Designing a minibinder against a putative pre-16S rRNA nuclease

The surface this binder covers on a bacterial putative pre-16S rRNA nuclease is made up largely of helices and a nearby loop. It mixes nonpolar leucines and isoleucines with polar and acidic side chains. The binder is a 70-residue protein with three helices.

Target sequence: MKDRILSLDVGNKYIGIAVSDQLRITAQGVTTLIRKNLDEDLLSIKNLVEEYDAKEIVIGLPKNMNGTIGIQGNKTINFGNYLNKRLDCEIIYWDERLTSKLAENLLIEANVRREKRKNIIDKLAAQAILQSYIDSL

Starting binder sequence: MEESDVYEFYEVAKRFRESSPELAAEAFSYYIDYRALFRKRKERPGDPELERLMEEHYAEFRRFKRRINQ

In silico complex, binder last:
């Protein structure tokens, strides 16, 4: 049995959360957190880390089409640094571009307003991020 | 469970994509998992822990299919 891995899809209003199985083969969407402030966000994530006994947190890193880090990517890194200083977990950043395609395809096919579907997409995106990371191991 | 079952998961996701994005997302999450499990089985043929995990995921999908066909 291996330690579980937690993944985060960090947005402005929501954080999508997924977790690996104990064989590290599949990823399961867990929940979508509604962001409040850094301290409350930290507490929510800390509780999930403890619940799943996770030692690693994978954070999706949005990048521009040319591979550079933009405003959202910098916000994500700042958030990951905040967690790294306060949690006993290894923080791993993972390219979100493949994950974004899956979420975009679902949104387009569902023909739904972006706001109404954001929390569904965030959780599925967190699952896809984690699955991509697991597949790389 | 067979590789052709992958299309079953995907077809269910397409069925609900307009009417219930929540159900479509659930079906697509099974699709992601099944793809990962099948790739791993090619790497570890006959692994009993992997086969048990695959059966668990497929059983969950079968229960999901029954739920959506009520």
């Amino acid at each position: 049995m291996k330690d579980r891995i937690l993944s985060l899809d960090v947005g402005n209003k929501y954080i999508g959360i997924a977790v690996s199985d104990q064989l590290r083969i599949t990823a399961q969407g867990v929940t979508t957190l509604i962001r409040k402030n850094l301290d409350e966000d930290l507490l929510s994530i800390k509780n999930l880390v403890e619940e799943y006994d996770a030692k690693e947190i994978v954070i999706g890193l949005p990048k521009n089409m040319n591979g550079t880090i933009g405003i959202q990517g910098n916000k994500t890194i700042n958030f990951g640094n905040y967690l790294n200083k306060r949690l006993d977990c290894e923080i791993i950043y993972w390219d979100e571009r493949l994950t974004s395609k899956l979420a975009e395809n679902l949104l387009i096919e569902a023909n739904v307003r972006r706001e109404k579907r954001k929390n569904i997409i965030d959780k599925l995106a967190a699952q896809a991020i984690l699955q991509s990371y697991i597949d790389s191991l | 469970m067979e590789e052709s079952d992958v299309y079953e998961f995907y077809e269910v996701a397409k069925r609900f994509r307009e009417s219930s994005p929540e159900l479509a997302a659930e079906a697509f999450s099974y699709y992601i998992d099944y793809r990962a499990l099948f790739r791993k089985r090619k790497e570890r043929p006959g692994d009993p822990e992997l086969e048990r995990l695959m059966e668990e995921h497929y059983a969950e999908f079968r229960r999901f299919k029954r739920r959506i066909n009520q």

Binder helix 2 supplies most of the starting interface. Its F28 rests on target L124, I32 meets target Q131, S29 and D33 hydrogen-bond to target Q127, and R39 forms a salt bridge with target D135. Helix 1 brings R17 to target E109, while helix 3 lies against the target loop bearing L23, I25 and T26.

Every structure here is modeled, and every verdict on binding is a prediction drawn from those models rather than a measurement. Each mutant is made from and compared with the working design, the best one so far.

What happens when the binder takes P21D and H57F? The mutant ranks worse and is dropped. D21 sits more firmly against target V112 than the proline does, but F57 loses the histidine's contact with target T26. The cost could lie in that loss or in removing a proline that shapes the start of helix 2.

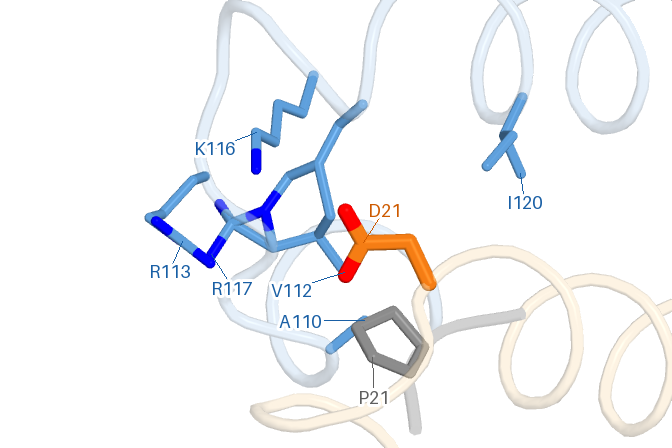
P21D near target V112 and I120, with the old side chain in gray, the new one in orange and target residues in blue. These views use one predicted model apiece and draw its polar contacts as dashes; the text counts only contacts that most of the models share.

How do I32W, L37S and K40L fare together? They are predicted to be strongly deleterious and are discarded. The original residues touch target Q131, T26 and I25, respectively, but the mutant cannot be placed reliably on the target. Tryptophan may be too bulky and serine too small, though there are no trustworthy new contacts to check.

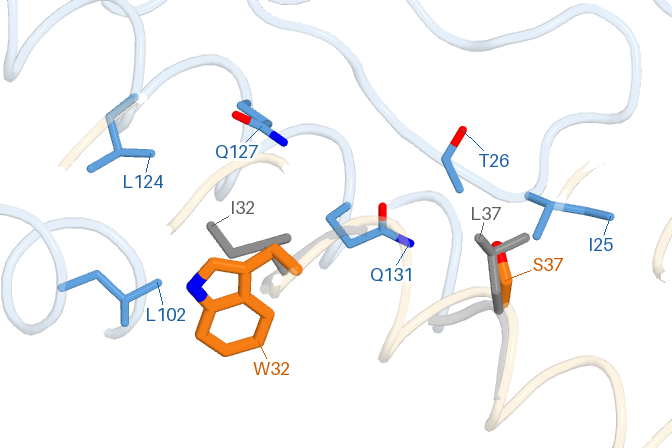
I32W and L37S, laid onto the earlier design's pose, near target I25, T26, L124 and Q131.

What about E22M with L53V? This pair comes out far behind in the prediction, so the starting design stays. Binder E22 normally rests against target I120, and L53 against target L23 and I25. Valine may be too short to reach that loop, but the mutant's placement is again too uncertain to tell.

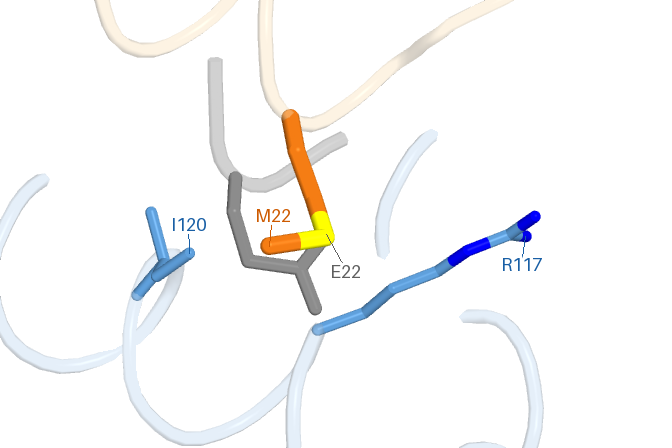
E22M beside target R117 and I120.

Where do E18R, A25V and D33K leave the binder? It ranks better, and this mutant becomes the working design. R18 reaches target E109, whereas glutamate only grazes target A110. V25 turns alanine's faint contact with target I120 and L124 into proper packing. K33 keeps target T26 and exchanges a hydrogen bond to Q127 for contact with Q28, while binder H57 leaves T26. Fuller nonpolar packing and a positive charge near E109 are both plausible contributors.

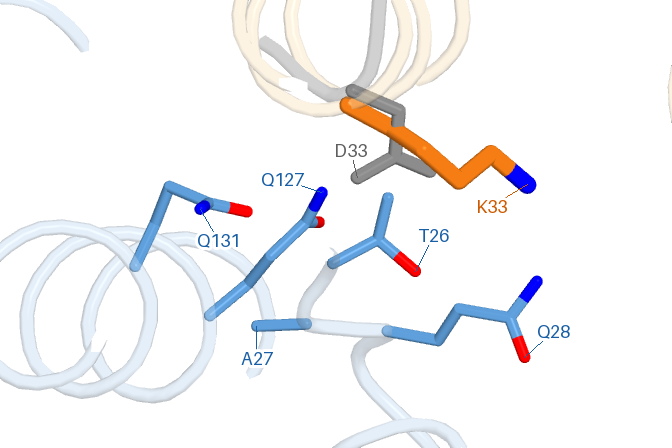
D33K among target T26, Q28 and Q127.

What follows from F28Y, I32Q and L50I? The mutant is less likely to bind, by the model, and is set aside. Y28 gains a hydrogen bond to target S100 and contact with A103 but leaves L124. Q32 loses target A128, binder V25 shifts from target I120 to L106, and position 50 stays marginal. The added polar groups may be a poor fit for this mostly nonpolar patch.

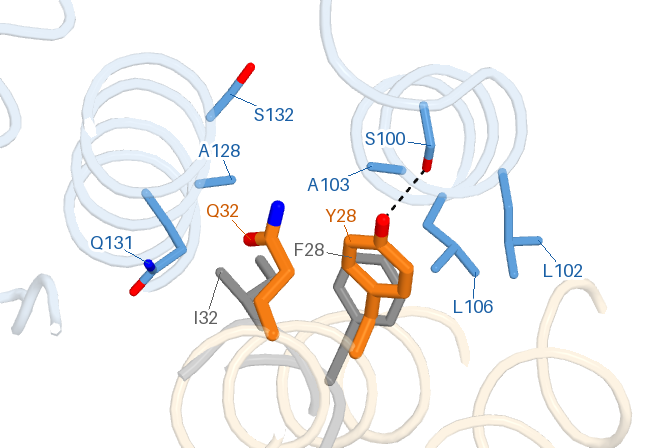
F28Y and I32Q with target S100, L102, A128 and Q131.

How does the binder respond to R18F, I32V and R39M? It ranks far worse, and none is kept. The binder shifts, with F18 meeting target R113 and R117 instead of E109. The shorter V32 no longer reaches target A128, and M39 forfeits the salt bridge to target D135. Losing both arginines may remove charge pairing that helps orient the binder.

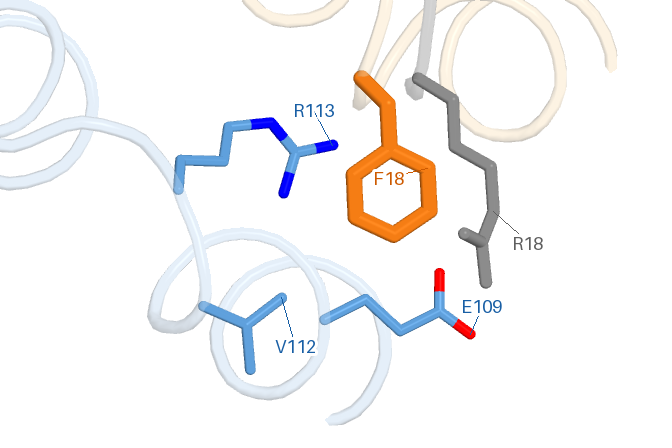
R18F near target E109 and R113, with the old binder laid onto the new pose.

What do L37S and E60Q do? They are predicted to be deleterious and are left out. L37 lies against target T26, whereas the small, polar serine only brushes the loop, and Q60 loses a faint contact with target Q28. Binder L50 and H57 gain contacts with the loop, apparently without making up the difference.

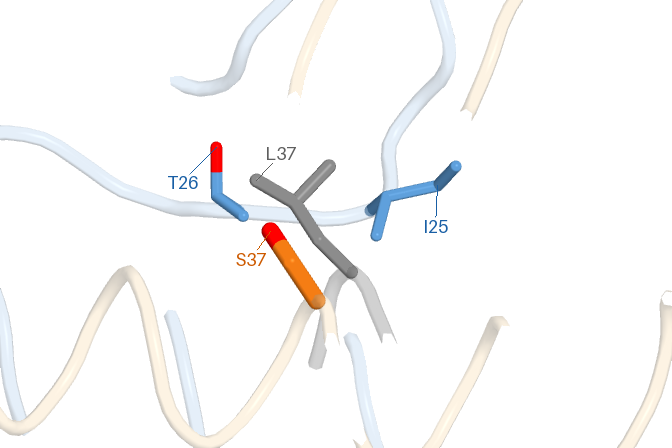
L37S beside target I25 and T26.

How does I32E with E49V compare? The model finds this mutant much less likely to bind, and it is dropped. V49 preserves contact with target L23, but E32 gives up target A128 and only skims S100 and Q131. That points to position 32, since a charge is costly to shield from water beside nonpolar residues, although neither mutation is tested alone.

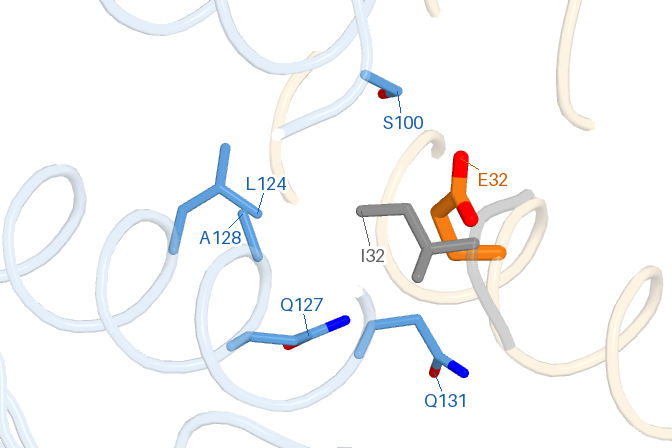
I32E among target S100, A128 and Q131.

What is the effect of R17L and L53V? They come out behind in the prediction and are not kept. L17 touches target L106 and E109 but cannot form arginine's salt bridge with the latter. L53 spans target D21, L23 and I25, while valine scarcely reaches L23. Both the lost charge and the shorter reach could matter.

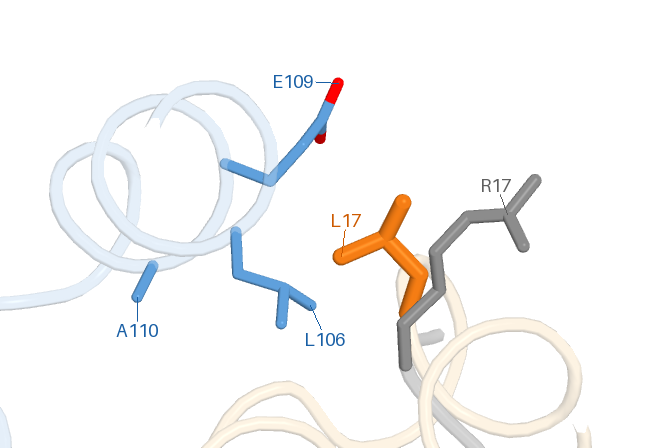
R17L next to target L106 and E109.

Where does a mutant with R18E, P21L and F61Y land? It is predicted to be about neutral, and the working design stays. E18 loses target E109, L21 trades proline's contact with target A110 for R117 and I121, and position 61 remains off the interface. Binder E22 and S29 also gain contacts. Either R18 is dispensable or these gains offset its loss.

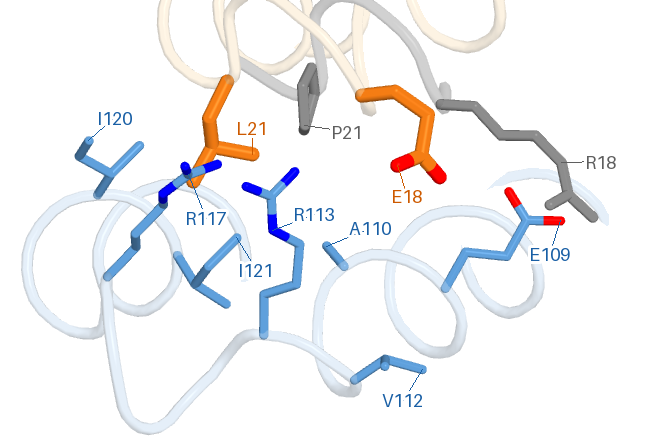
P21L and R18E with target E109, A110, R117 and I121.

What if F28M and I32M are introduced together? The pair is predicted to be beneficial and enters the working design. M28 keeps the ring's contacts with target L102, L106 and L124 and adds A103. M32 retains target A128 and moves from Q131 to L124 and Q127. Flexible, nonpolar methionine may follow this surface more closely, though the gain cannot be assigned to either position.

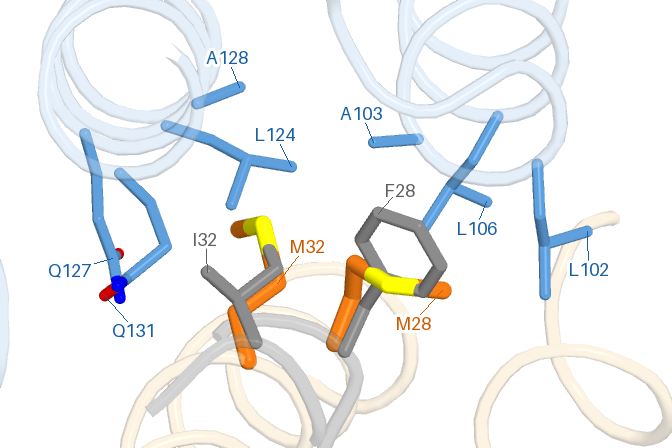
F28M and I32M against target L102, A103, L106, L124 and A128.

What comes of K14V, A36D and L50M? They are predicted to be severely damaging and are discarded. V14 meets target A110 instead of grazing L102, D36 moves from target I25 to Q131, and M50 settles on I25. The whole binder shifts, breaking the salt bridge from its R17 to target E109. An aspartate beside nonpolar I25 might prompt that rearrangement.

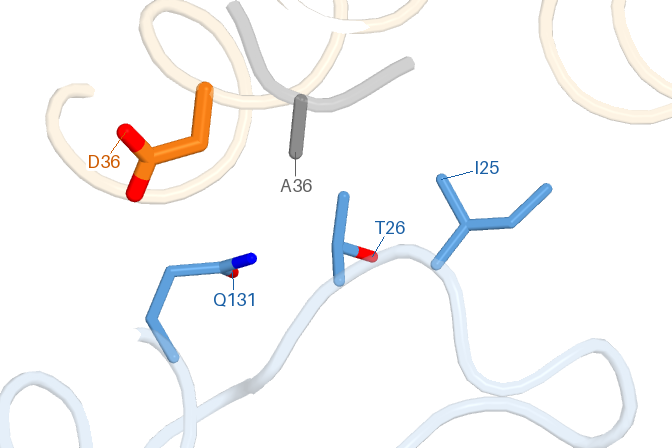
A36D near target I25, T26 and Q131.

How do S20N, M32I and E49D perform? The mutant comes out ahead in the prediction and becomes the working design. The restored I32 exchanges target L124 for Q131 while keeping Q127 and A128. D49 still touches target L23, and position 20 has no lasting target contact in either form. These modest differences do not clearly explain the gain, but they show that M32 is not required.

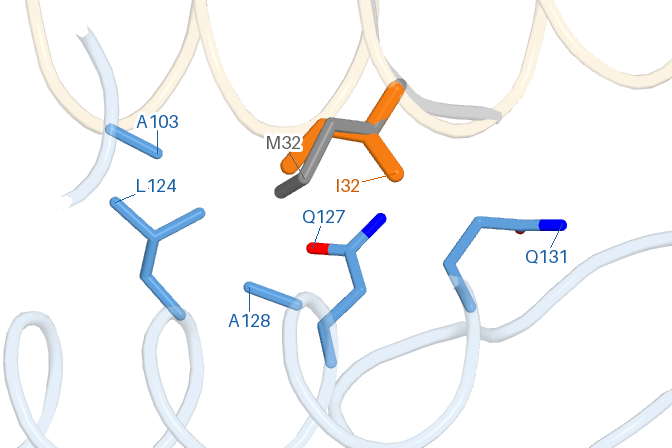
M32I among target L124, Q127, A128 and Q131.

What results from A24G, Y31H and I32M? The combination ranks worse and is set aside. G24 loses most of alanine's contact with target L106, M32 leaves target Q131, and binder M28 loses target L124. Position 31 stays off the target. Glycine both removes a methyl group and tends to destabilize helices, which makes it a reasonable suspect.

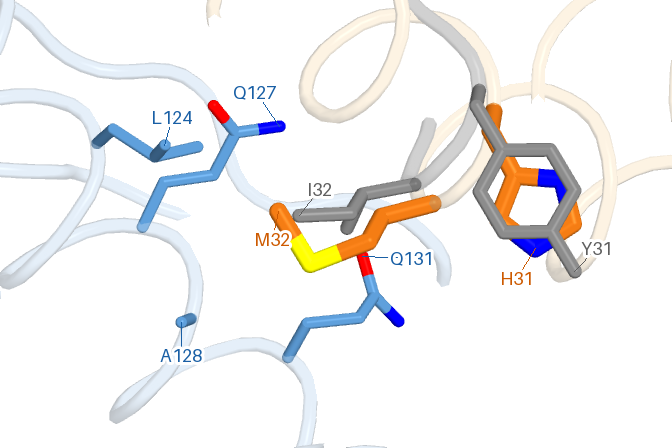
I32M and Y31H with target L124, Q127, A128 and Q131.

And I32M paired with P21I? This mutant is less likely to bind, by the model, and is not adopted. M32 keeps isoleucine's partners, but position 21 moves from target R117 to I121. The binder shifts, gaining contacts near its N-terminus while its R17 loses target E109 and its M28 loses target L102. That exchange appears unfavorable.

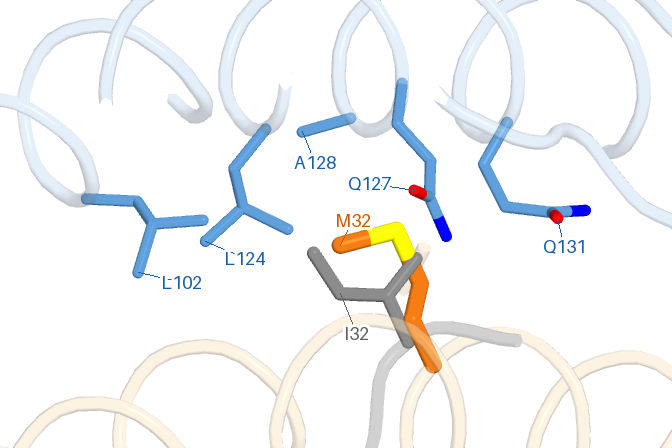
I32M near target L102, Q127, A128 and Q131.

What happens when H57I accompanies P21I and I32M? The trio comes out behind the working design in the prediction and is dropped. I21 keeps target R117 and adds A110, M32 swaps target Q131 for L124, and I57 makes a faint new contact with target T26. Binder M28 loses target A103 and L53 loses target I25, but with gains elsewhere, the contacts offer no clear cause.

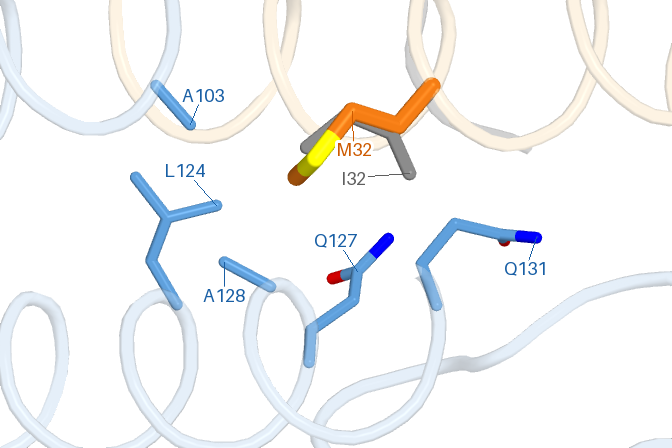
I32M beside target A103, L124, Q127 and A128.

How does the binder fare with F9A and A24G? The pair is predicted to be deleterious and is not kept. G24 loses alanine's contact with target L106, echoing the earlier glycine mutant. Position 9 makes no lasting target contact either way, although removing its ring could loosen the binder's own fold.

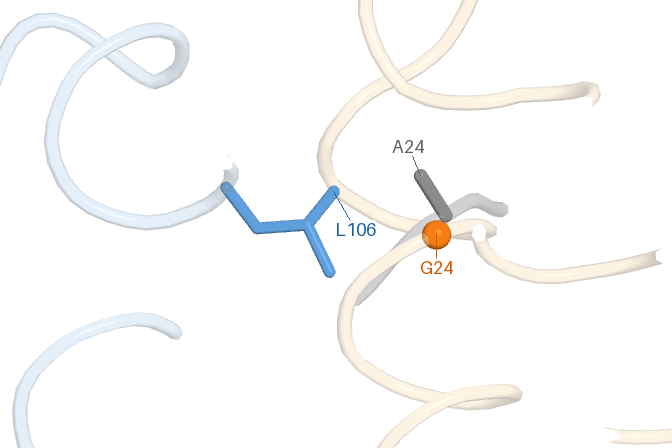
A24G next to target L106.

The best design overall carries E18R, S20N, A25V, D33K, F28M and E49D, with position 32 back at isoleucine. It ranks far better than the start, and its interface is predicted with confidence.

Final binder sequence: MEESDVYEFYEVAKRFRRSNPELAVEAMSYYIKYRALFRKRKERPGDPDLERLMEEHYAEFRRFKRRINQ

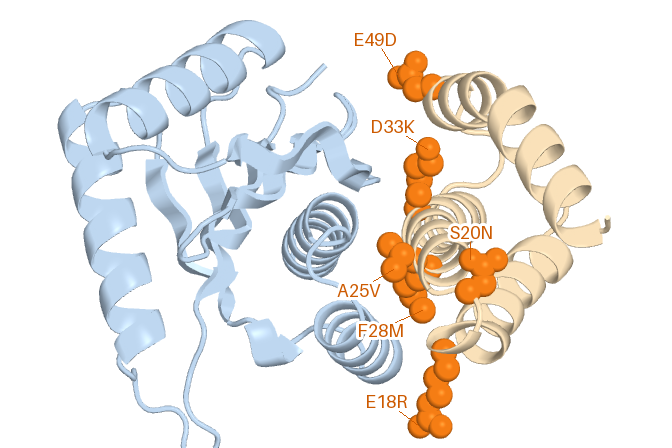
The whole final complex, with the target in pale blue, the binder in pale orange and side chains that differ from the start as orange spheres.

The predictions favor a nonpolar face on binder helix 2: A24 against target L106, V25 against L106, I120 and L124, M28 across L102, A103, L106 and L124, and I32 against Q127, A128 and Q131. At the target loop, they favor the reach of leucine at binder positions 37 and 53, accompanied by K40 and D49. Polar contacts complete the interface, with binder R17 and R18 pairing with target E109, E22 with target R117, and R39 with target D135, while S29 and K33 hydrogen-bond to target Q127 and Q28.

Because every mutant combines mutations, the lessons for single positions remain inferences. On that footing, the predictions favor keeping the binder's R17 and R39 and avoiding glycine at 24, aspartate at 36, shorter side chains at 37 and 53, and polar, charged, very bulky or undersized residues at 32.